The target was a type II toxin-antitoxin system VapC family toxin from Halobacteria.

Target sequence: MNCLDSSYLIDYLEAHDGAKGWLESNEEQPLATTTVALYETYRGILWSGSSMTMDGVFETFNWAIVLPFDEAAAREAALIQRELRENGTPVGTPDVMIGAITRSVDSTVVTRDSDFDYIPNLSVENY

Starting minibinder sequence: SRAEARRRVLERFKRAIEEPDLEEAPSVDADEVNRKTAELLREFKEKNWSEEEKEVQREGWREARRAAKRNPGLSAYILYKFAQFLLGMLEAPQ

The predicted pose of the binder on its target:
């Protein structure tokens, strides 16, 4: 399964050819995003003064499964933070939470952000 | 024979998502439904899917996404029902 991070969501909303082309080439598996990625996207549109609304963002991605930061993801996030500390490679909390959700369902994060590469045992795909 | 079974399963799913039961949907808590979907997806990763079954999944997810786009108030429910349907299909006796 492929889990879309906030960089993907923003690029898709901005009609970047890479994001649209990626979706067309990856129809064969479940597509998901996370409540954390949505939060980052909502924050971005509100900060920019965009005419896009939070409802508009949510409806644009209504074809994706929205994975919550649940109890299993919380455990996974704690493990990831310990692993990152041991490696000396800090990663921002929202990316750790997205990585935790994604790793908790044994899936691939779809992103432009290289920070996910520091998260051990997480499959990462660029677009 | 398995190609026929695969086609019948997909056709049943297509009909089900084209006629969503809106009367069941009003009680749907999207957060709980999405949590249940995450649990189902953890089960999917433990299964060995045949190429035929993967083809059913591809077509089904495309149709489920179209139905979710047409029914924004039911999108989480539709995606959950597809995940549930697909898992039940592949665990049922043949």
């Amino acid at each position: 399964m492929n889990c879309l991070d906030s960089s993907y969501l923003i690029d898709y909303l901005e009609a970047h050819d890479g994001a649209k082309g990626w979706l067309e080439s990856n129809e064969e598996q479940p597509l998901a995003t996370t409540t954390v990625a949505l939060y980052e996207t909502y924050r971005g549109i509100l900060w920019s003064g965009s005419s896009m609304t939070m409802d508009g963002v949510f409806e644009t991605f209504n074809w994706a499964i929205v994975l919550p930061f649940d109890e299993a993801a919380a455990r996974e996030a704690a493990l990831i933070q310990r692993e990152l500390r041991e490696n000396g490679t800090p990663v921002g909390t929202p990316d750790v939470m997205i990585g935790a959700i994604t790793r908790s369902v044994d899936s691939t994060v779809v992103t432009r952000d290289s920070d996910f590469d520091y998260i051990p045992n997480l499959s990462v795909e660029n677009y | 024979s398995r190609a026929e079974a695969r086609r019948r399963v997909l056709e049943r799913f297509k009909r089900a998502i084209e006629e969503p039961d809106l009367e069941e949907a009003p009680s749907v808590d999207a957060d709980e439904v999405n949590r249940k979907t995450a649990e189902l997806l953890r089960e999917f990763k433990e299964k060995n899917w045949s190429e035929e079954e993967k083809e059913v999944q591809r077509e089904g997810w495309r149709e489920a996404r179209r139905a979710a786009k047409r029914n924004p108030g039911l999108s989480a429910y539709i995606l959950y029902k597809f995940a549930q349907f697909l898992l039940g299909m592949l665990e049922a006796p043949q």

All structures and binding effects described here were computed rather than measured.

Predicted binding strength for the L41W variant seemed about level with that of the starting design, which remained the current lead. In binder helix 2, Leu41 had rested against the target's Met1 and Ile65. The broader tryptophan kept Met1 and exchanged Ile65 for Gln29 and Pro30, while the binder's neighbouring Arg42 lost its salt bridge to target Asp70 and its hydrogen bond to Ser104. Gains and losses may have cancelled.

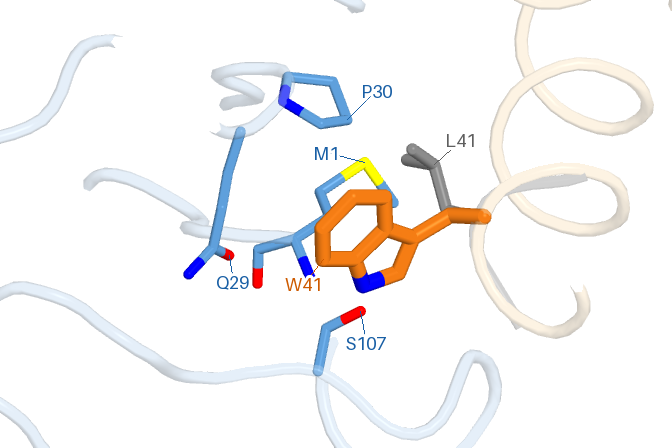
L41W near target Met1, Gln29 and Pro30, with the old binder laid onto the new pose, the old side chain gray, the new one orange and target residues blue. These views use one predicted model apiece and draw its polar contacts as dashes; some don't hold up in repeat predictions, and the text doesn't count them.

The binder bearing N34R, K36F and K69R was predicted to hold the target less well than the current lead. Binder Asn34 had lain against target Val66, and Lys69 of helix 3 against target Trp63, whereas Lys36 had no lasting partner. The variant could not be placed reliably on the target, and no single replacement could be blamed.

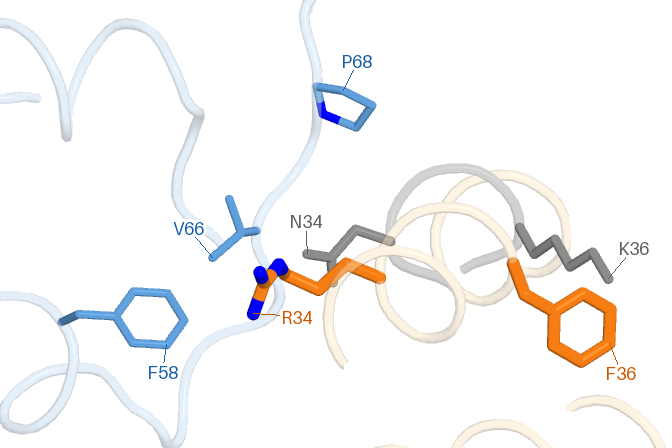
N34R and K36F with target Phe58, Val66 and Pro68.

For the R42F variant, modelled binding was weaker than that of the current lead. Binder Arg42 had formed a salt bridge with target Asp70, hydrogen-bonded to Ser104 and leaned on Val105. Phenylalanine offers bulk but neither charge nor a side-chain hydrogen-bond donor. No dependable arrangement emerged, which suggested that the polar bonds helped to locate helix 2.

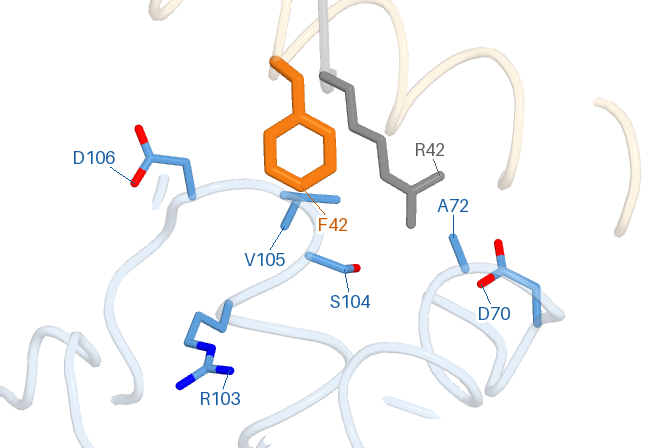
R42F laid onto the earlier design's pose, with target Asp70, Ser104 and Val105.

The binder with N34D, R62N and L79E underperformed the current lead in predicted binding. The replacements removed the arginine that paired with target Glu27, and put carboxylates where the binder had met target Val66, Ala64 and Ile65. Burying charge against nonpolar side chains is costly and may have contributed, but the variant's position was too uncertain to show this.

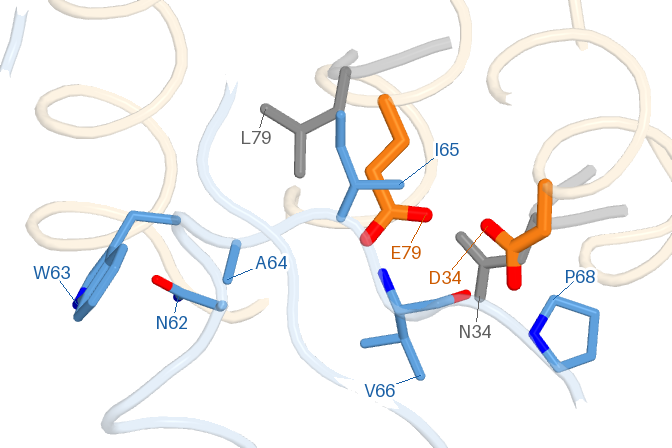
L79E and N34D laid onto the earlier design's pose, with target Ala64, Ile65 and Val66.

Following L79V, the complex showed greatly improved binding in the model, and this variant became the current lead. Leu79, in binder helix 4, had pressed against target Ala64 and Ile65, while the shorter valine only grazed Asn62. Elsewhere, binder Trp61 gained a hydrogen bond to the backbone of target Gln29 and contact with Leu31, and binder Leu41 reached target Val105. The binder's Arg62 and Lys69 let go of target Glu27 and Trp63, respectively. The benefit may therefore have come from the other helices settling differently, since valine itself touched so little.

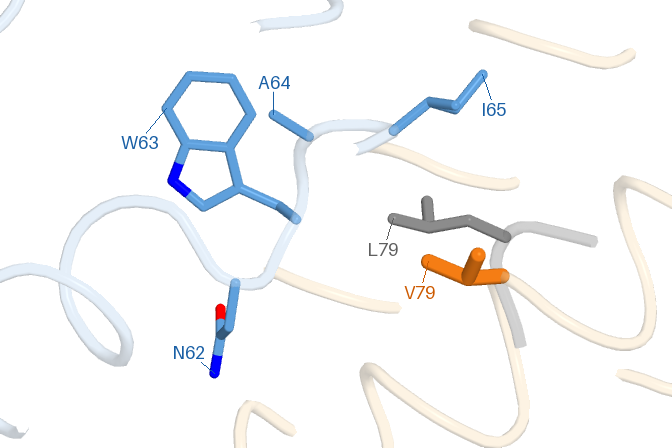
L79V with target Asn62, Trp63, Ala64 and Ile65.

Computed binding strength for the R58Q variant was roughly level with that of the current lead, and the replacement was not kept. Arg58, in binder helix 3, had only brushed target Glu28, and glutamine found no regular partner. A positive charge at this fringe apparently added little.

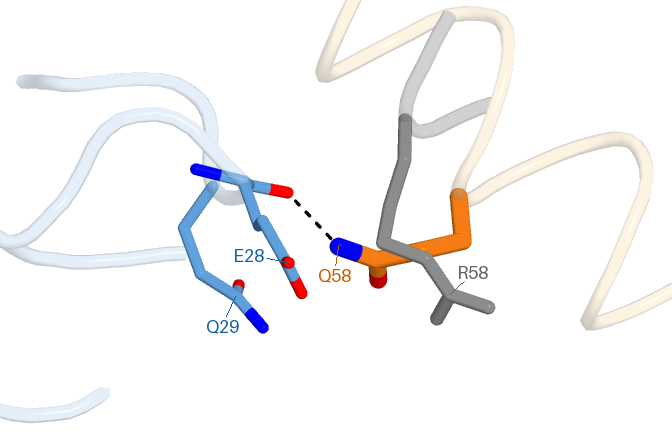
R58Q with target Glu28 and Gln29.

The binder bearing A38L, W61P and S75E was expected to stick to the target far worse than the current lead. Binder Trp61 had covered target Gln29, Pro30, Leu31 and Ile65 and hydrogen-bonded to the backbone of Glu27 and Gln29. Proline removed that ring system and probably disturbed helix 3. In addition, the binder's small Ala38 had sat close to target Leu67 and Pro68, and its Ser75 had hydrogen-bonded to target Asn62. Any of the changes could have contributed, and the variant had no well-defined binding mode.

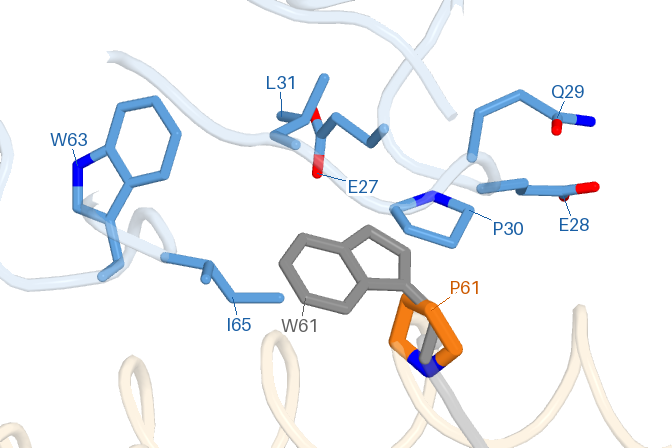
W61P laid onto the earlier design's pose, with target Glu27, Gln29, Pro30 and Leu31.

For the variant combining K45I, R62L and A68V, predicted binding was far weaker than that of the current lead. Binder Lys45 had hydrogen-bonded to the backbone of target Ser104 and lain against Asp106. Binder Arg62 had formed a salt bridge with target Glu28, and binder Ala68 had skimmed target Trp63. The new geometry was unresolved, but trading basic side chains for hydrocarbons plausibly suited these acidic patches poorly.

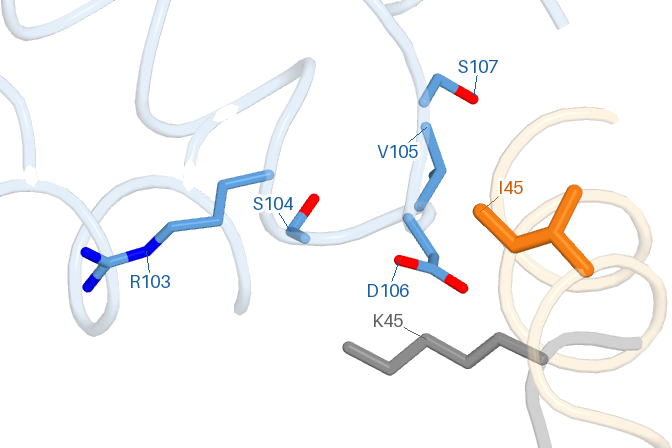
K45I laid onto the earlier design's pose, with target Ser104, Val105 and Asp106.

The binder with T37M, A76Q and V79L was predicted to outbind the current lead by a wide margin, and it took over that role. In helix 2, the longer, flexible Met37 lay against target Ile65, as threonine had. In helix 4, Gln76 reached the backbone of target Asn62 with a hydrogen bond, where alanine had made no lasting contact. The restored Leu79 only lightly touched the target from Asn62 to Ile65. The new hydrogen bond and a more hydrophobic partner for Ile65 were plausible sources of the gain, although neither was tested alone. Valine at binder position 79 was evidently dispensable in this setting.

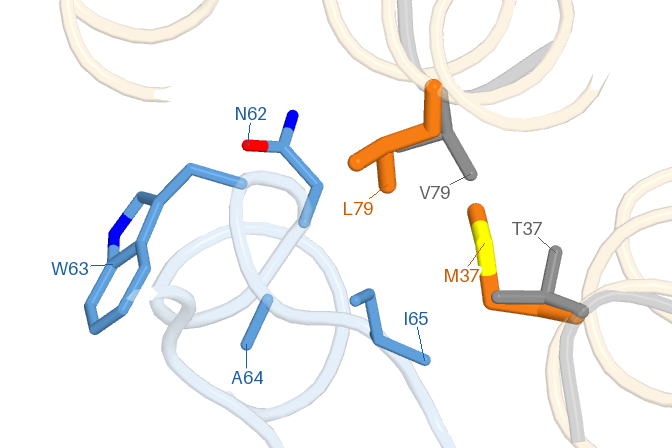
V79L and T37M with target Asn62, Trp63, Ala64 and Ile65.

Following M37T, L41V and R42M, the complex showed severely impaired binding in the prediction. All of these lay in binder helix 2. Shorter, beta-branched residues, which favor helices less, replaced those covering target Ile65, Met1 and Val105, and methionine could not reproduce the salt bridge to target Asp70. No trustworthy placement was found, perhaps because the helix lost packing and charge pairing together.

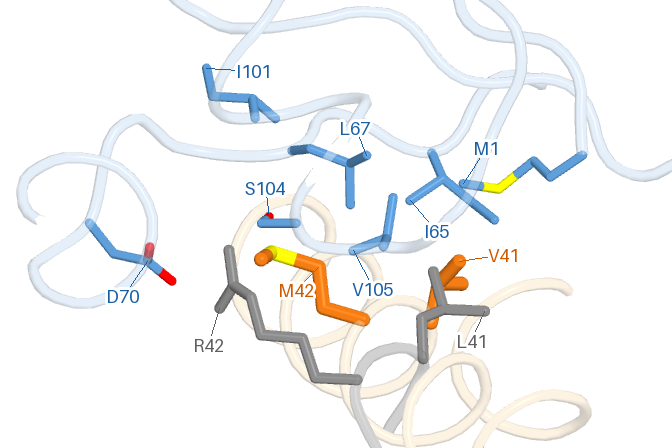
R42M and L41V laid onto the earlier design's pose, with target Met1, Asp70, Ser104 and Val105.

Modelled binding strength for the K45S, Q76D and L79D variant seemed far lower than for the current lead. Serine lacked the reach that had brought binder Lys45 to target Val105 and Asp106. Aspartate at binder position 76 had no side-chain donor for the backbone of target Asn62, and at 79 it put charge near target Ala64 and Ile65. The bound arrangement was uncertain, but a more negative binder was probably a poor partner for this acidic target.

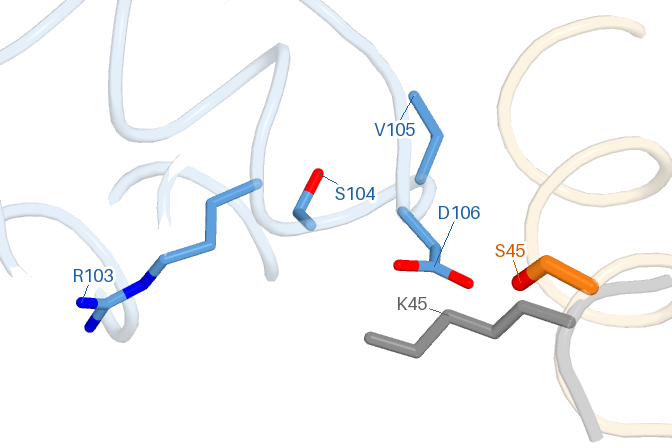
K45S with target Arg103, Ser104, Val105 and Asp106.

The binder bearing L41F was predicted to hold the target about as well as the current lead, so leucine stayed. Phenylalanine kept the contacts with target Met1 and Val105 and added Pro30 and Ile65, while binder Lys45 lost touch with Val105. As with tryptophan earlier, the site seemed to accept an aromatic ring without rewarding it.

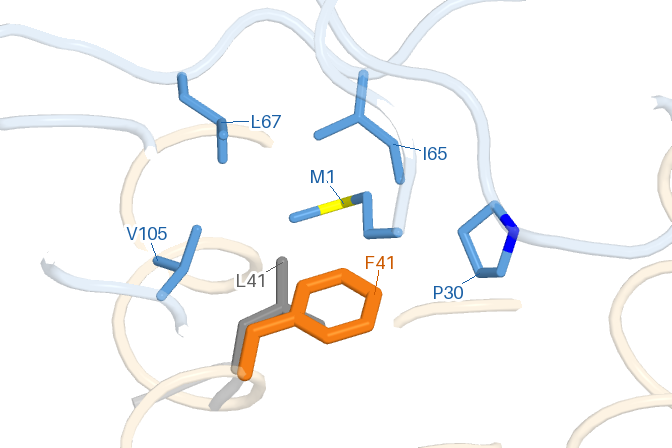
L41F with target Met1, Pro30, Ile65 and Val105.

For the F82Y variant, computed binding was far weaker than that of the current lead. Neither ring at this position in binder helix 4 made persistent contact with the target, and the only change elsewhere was that binder Arg42 gained contact with target Val105. The contacts did not explain the loss. The added hydroxyl might have upset the binder's own packing.

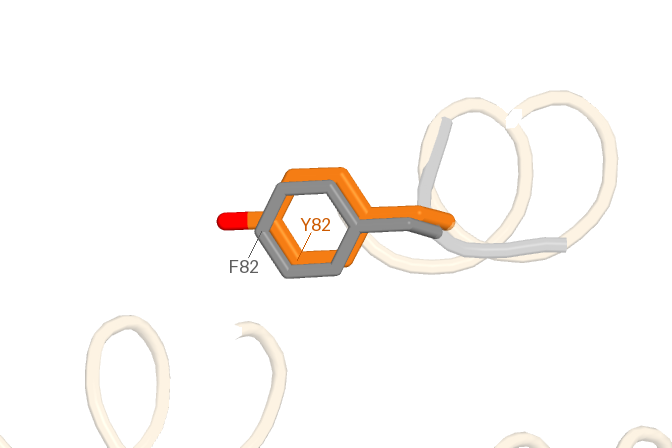
F82Y, with no target residue close enough to be drawn.

The binder with L79F fell short of the current lead in predicted binding. Where leucine had made only glancing contacts, phenylalanine pressed on target Trp63, Ala64 and Ile65. Binder Trp61 picked up target Met1 and Ile65 but lost both its packing and its backbone hydrogen bond with Gln29. That bond had appeared with L79V, so extra bulk at position 79 may have drawn the tryptophan out of a favorable seat.

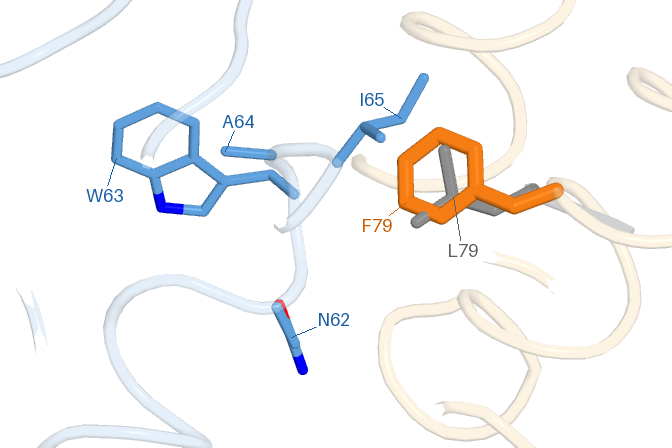
L79F with target Asn62, Trp63, Ala64 and Ile65.

Following N34V, L41M and W61F, the modelled complex showed much poorer binding than the current lead. Binder Asn34 had hydrogen-bonded to the backbone of target Val66, and binder Trp61 to that of target Glu27 and Gln29. Valine and phenylalanine side chains can make no such bonds. Because binder position 41 had tolerated other large hydrophobic residues, these losses were likelier causes than the methionine, though no reliable structure supported the inference.

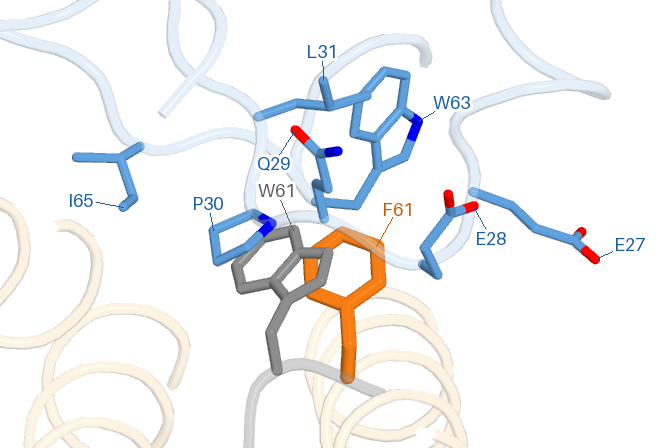
W61F with target Glu27, Gln29, Pro30 and Leu31.

Predicted binding strength for the N34R, A38L and R42G variant was far lower than for the current lead. The binder shifted on the target. Its Arg34 lay along target Ile65, Leu67 and Pro68 without the former hydrogen bond to Val66, and its Leu38 bore on target Leu67, which alanine had merely brushed. Gly42 kept none of the arginine's contacts with target Asp70, Ala72 and Ser104, and binder Leu41 left target Met1 and Val105. Added bulk and lost polar anchors may together have dislodged helix 2.

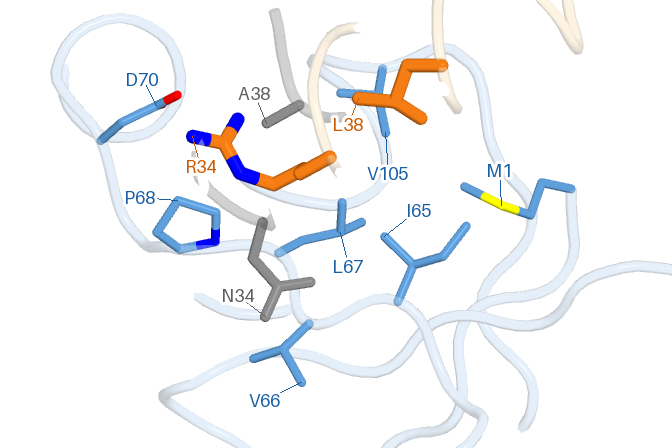
N34R and A38L with target Ile65, Val66, Leu67 and Pro68.

The best design overall came from the T37M, A76Q and V79L variant. Since position 79 had returned to leucine, it differed from the start only by T37M and A76Q. It was predicted to bind far better than the starting design, and its interface was modelled with confidence.

Final sequence: SRAEARRRVLERFKRAIEEPDLEEAPSVDADEVNRKMAELLREFKEKNWSEEEKEVQREGWREARRAAKRNPGLSQYILYKFAQFLLGMLEAPQ

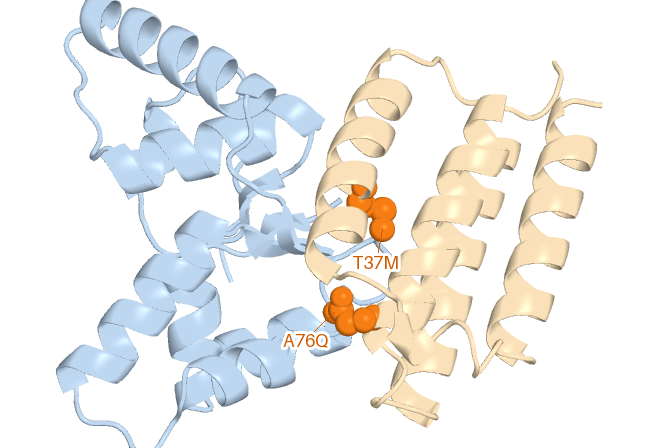
The whole final complex, with the target pale blue, the binder pale orange and the side chains that differ from the start as orange spheres.

Taken together, the predictions favored a binder that combined hydrophobic packing with hydrogen bonds to the target's backbone and basic side chains beside its acidic residues. On helix 2, this meant methionine at 37 against target Ile65 and leucine or an aromatic residue at 41 against target Met1. These were flanked by Asn34 for the backbone of target Val66, Arg42 for target Asp70 and Ser104, and Lys45 beside target Asp106. On helix 3, it meant Trp61 across the target's Glu27 to Leu31 stretch, with binder Arg65 and Lys69 paired to Glu27. On helix 4, it meant Ser75 and Gln76 at target Asn62, an aliphatic residue at 79 and phenylalanine retained at 82. Single replacements argued against phenylalanine at 42 or 79 and tyrosine at 82. Combined replacements argued, less directly, against new acidic residues at the interface, loss of Trp61, and crowding or stripping the contact face of helix 2.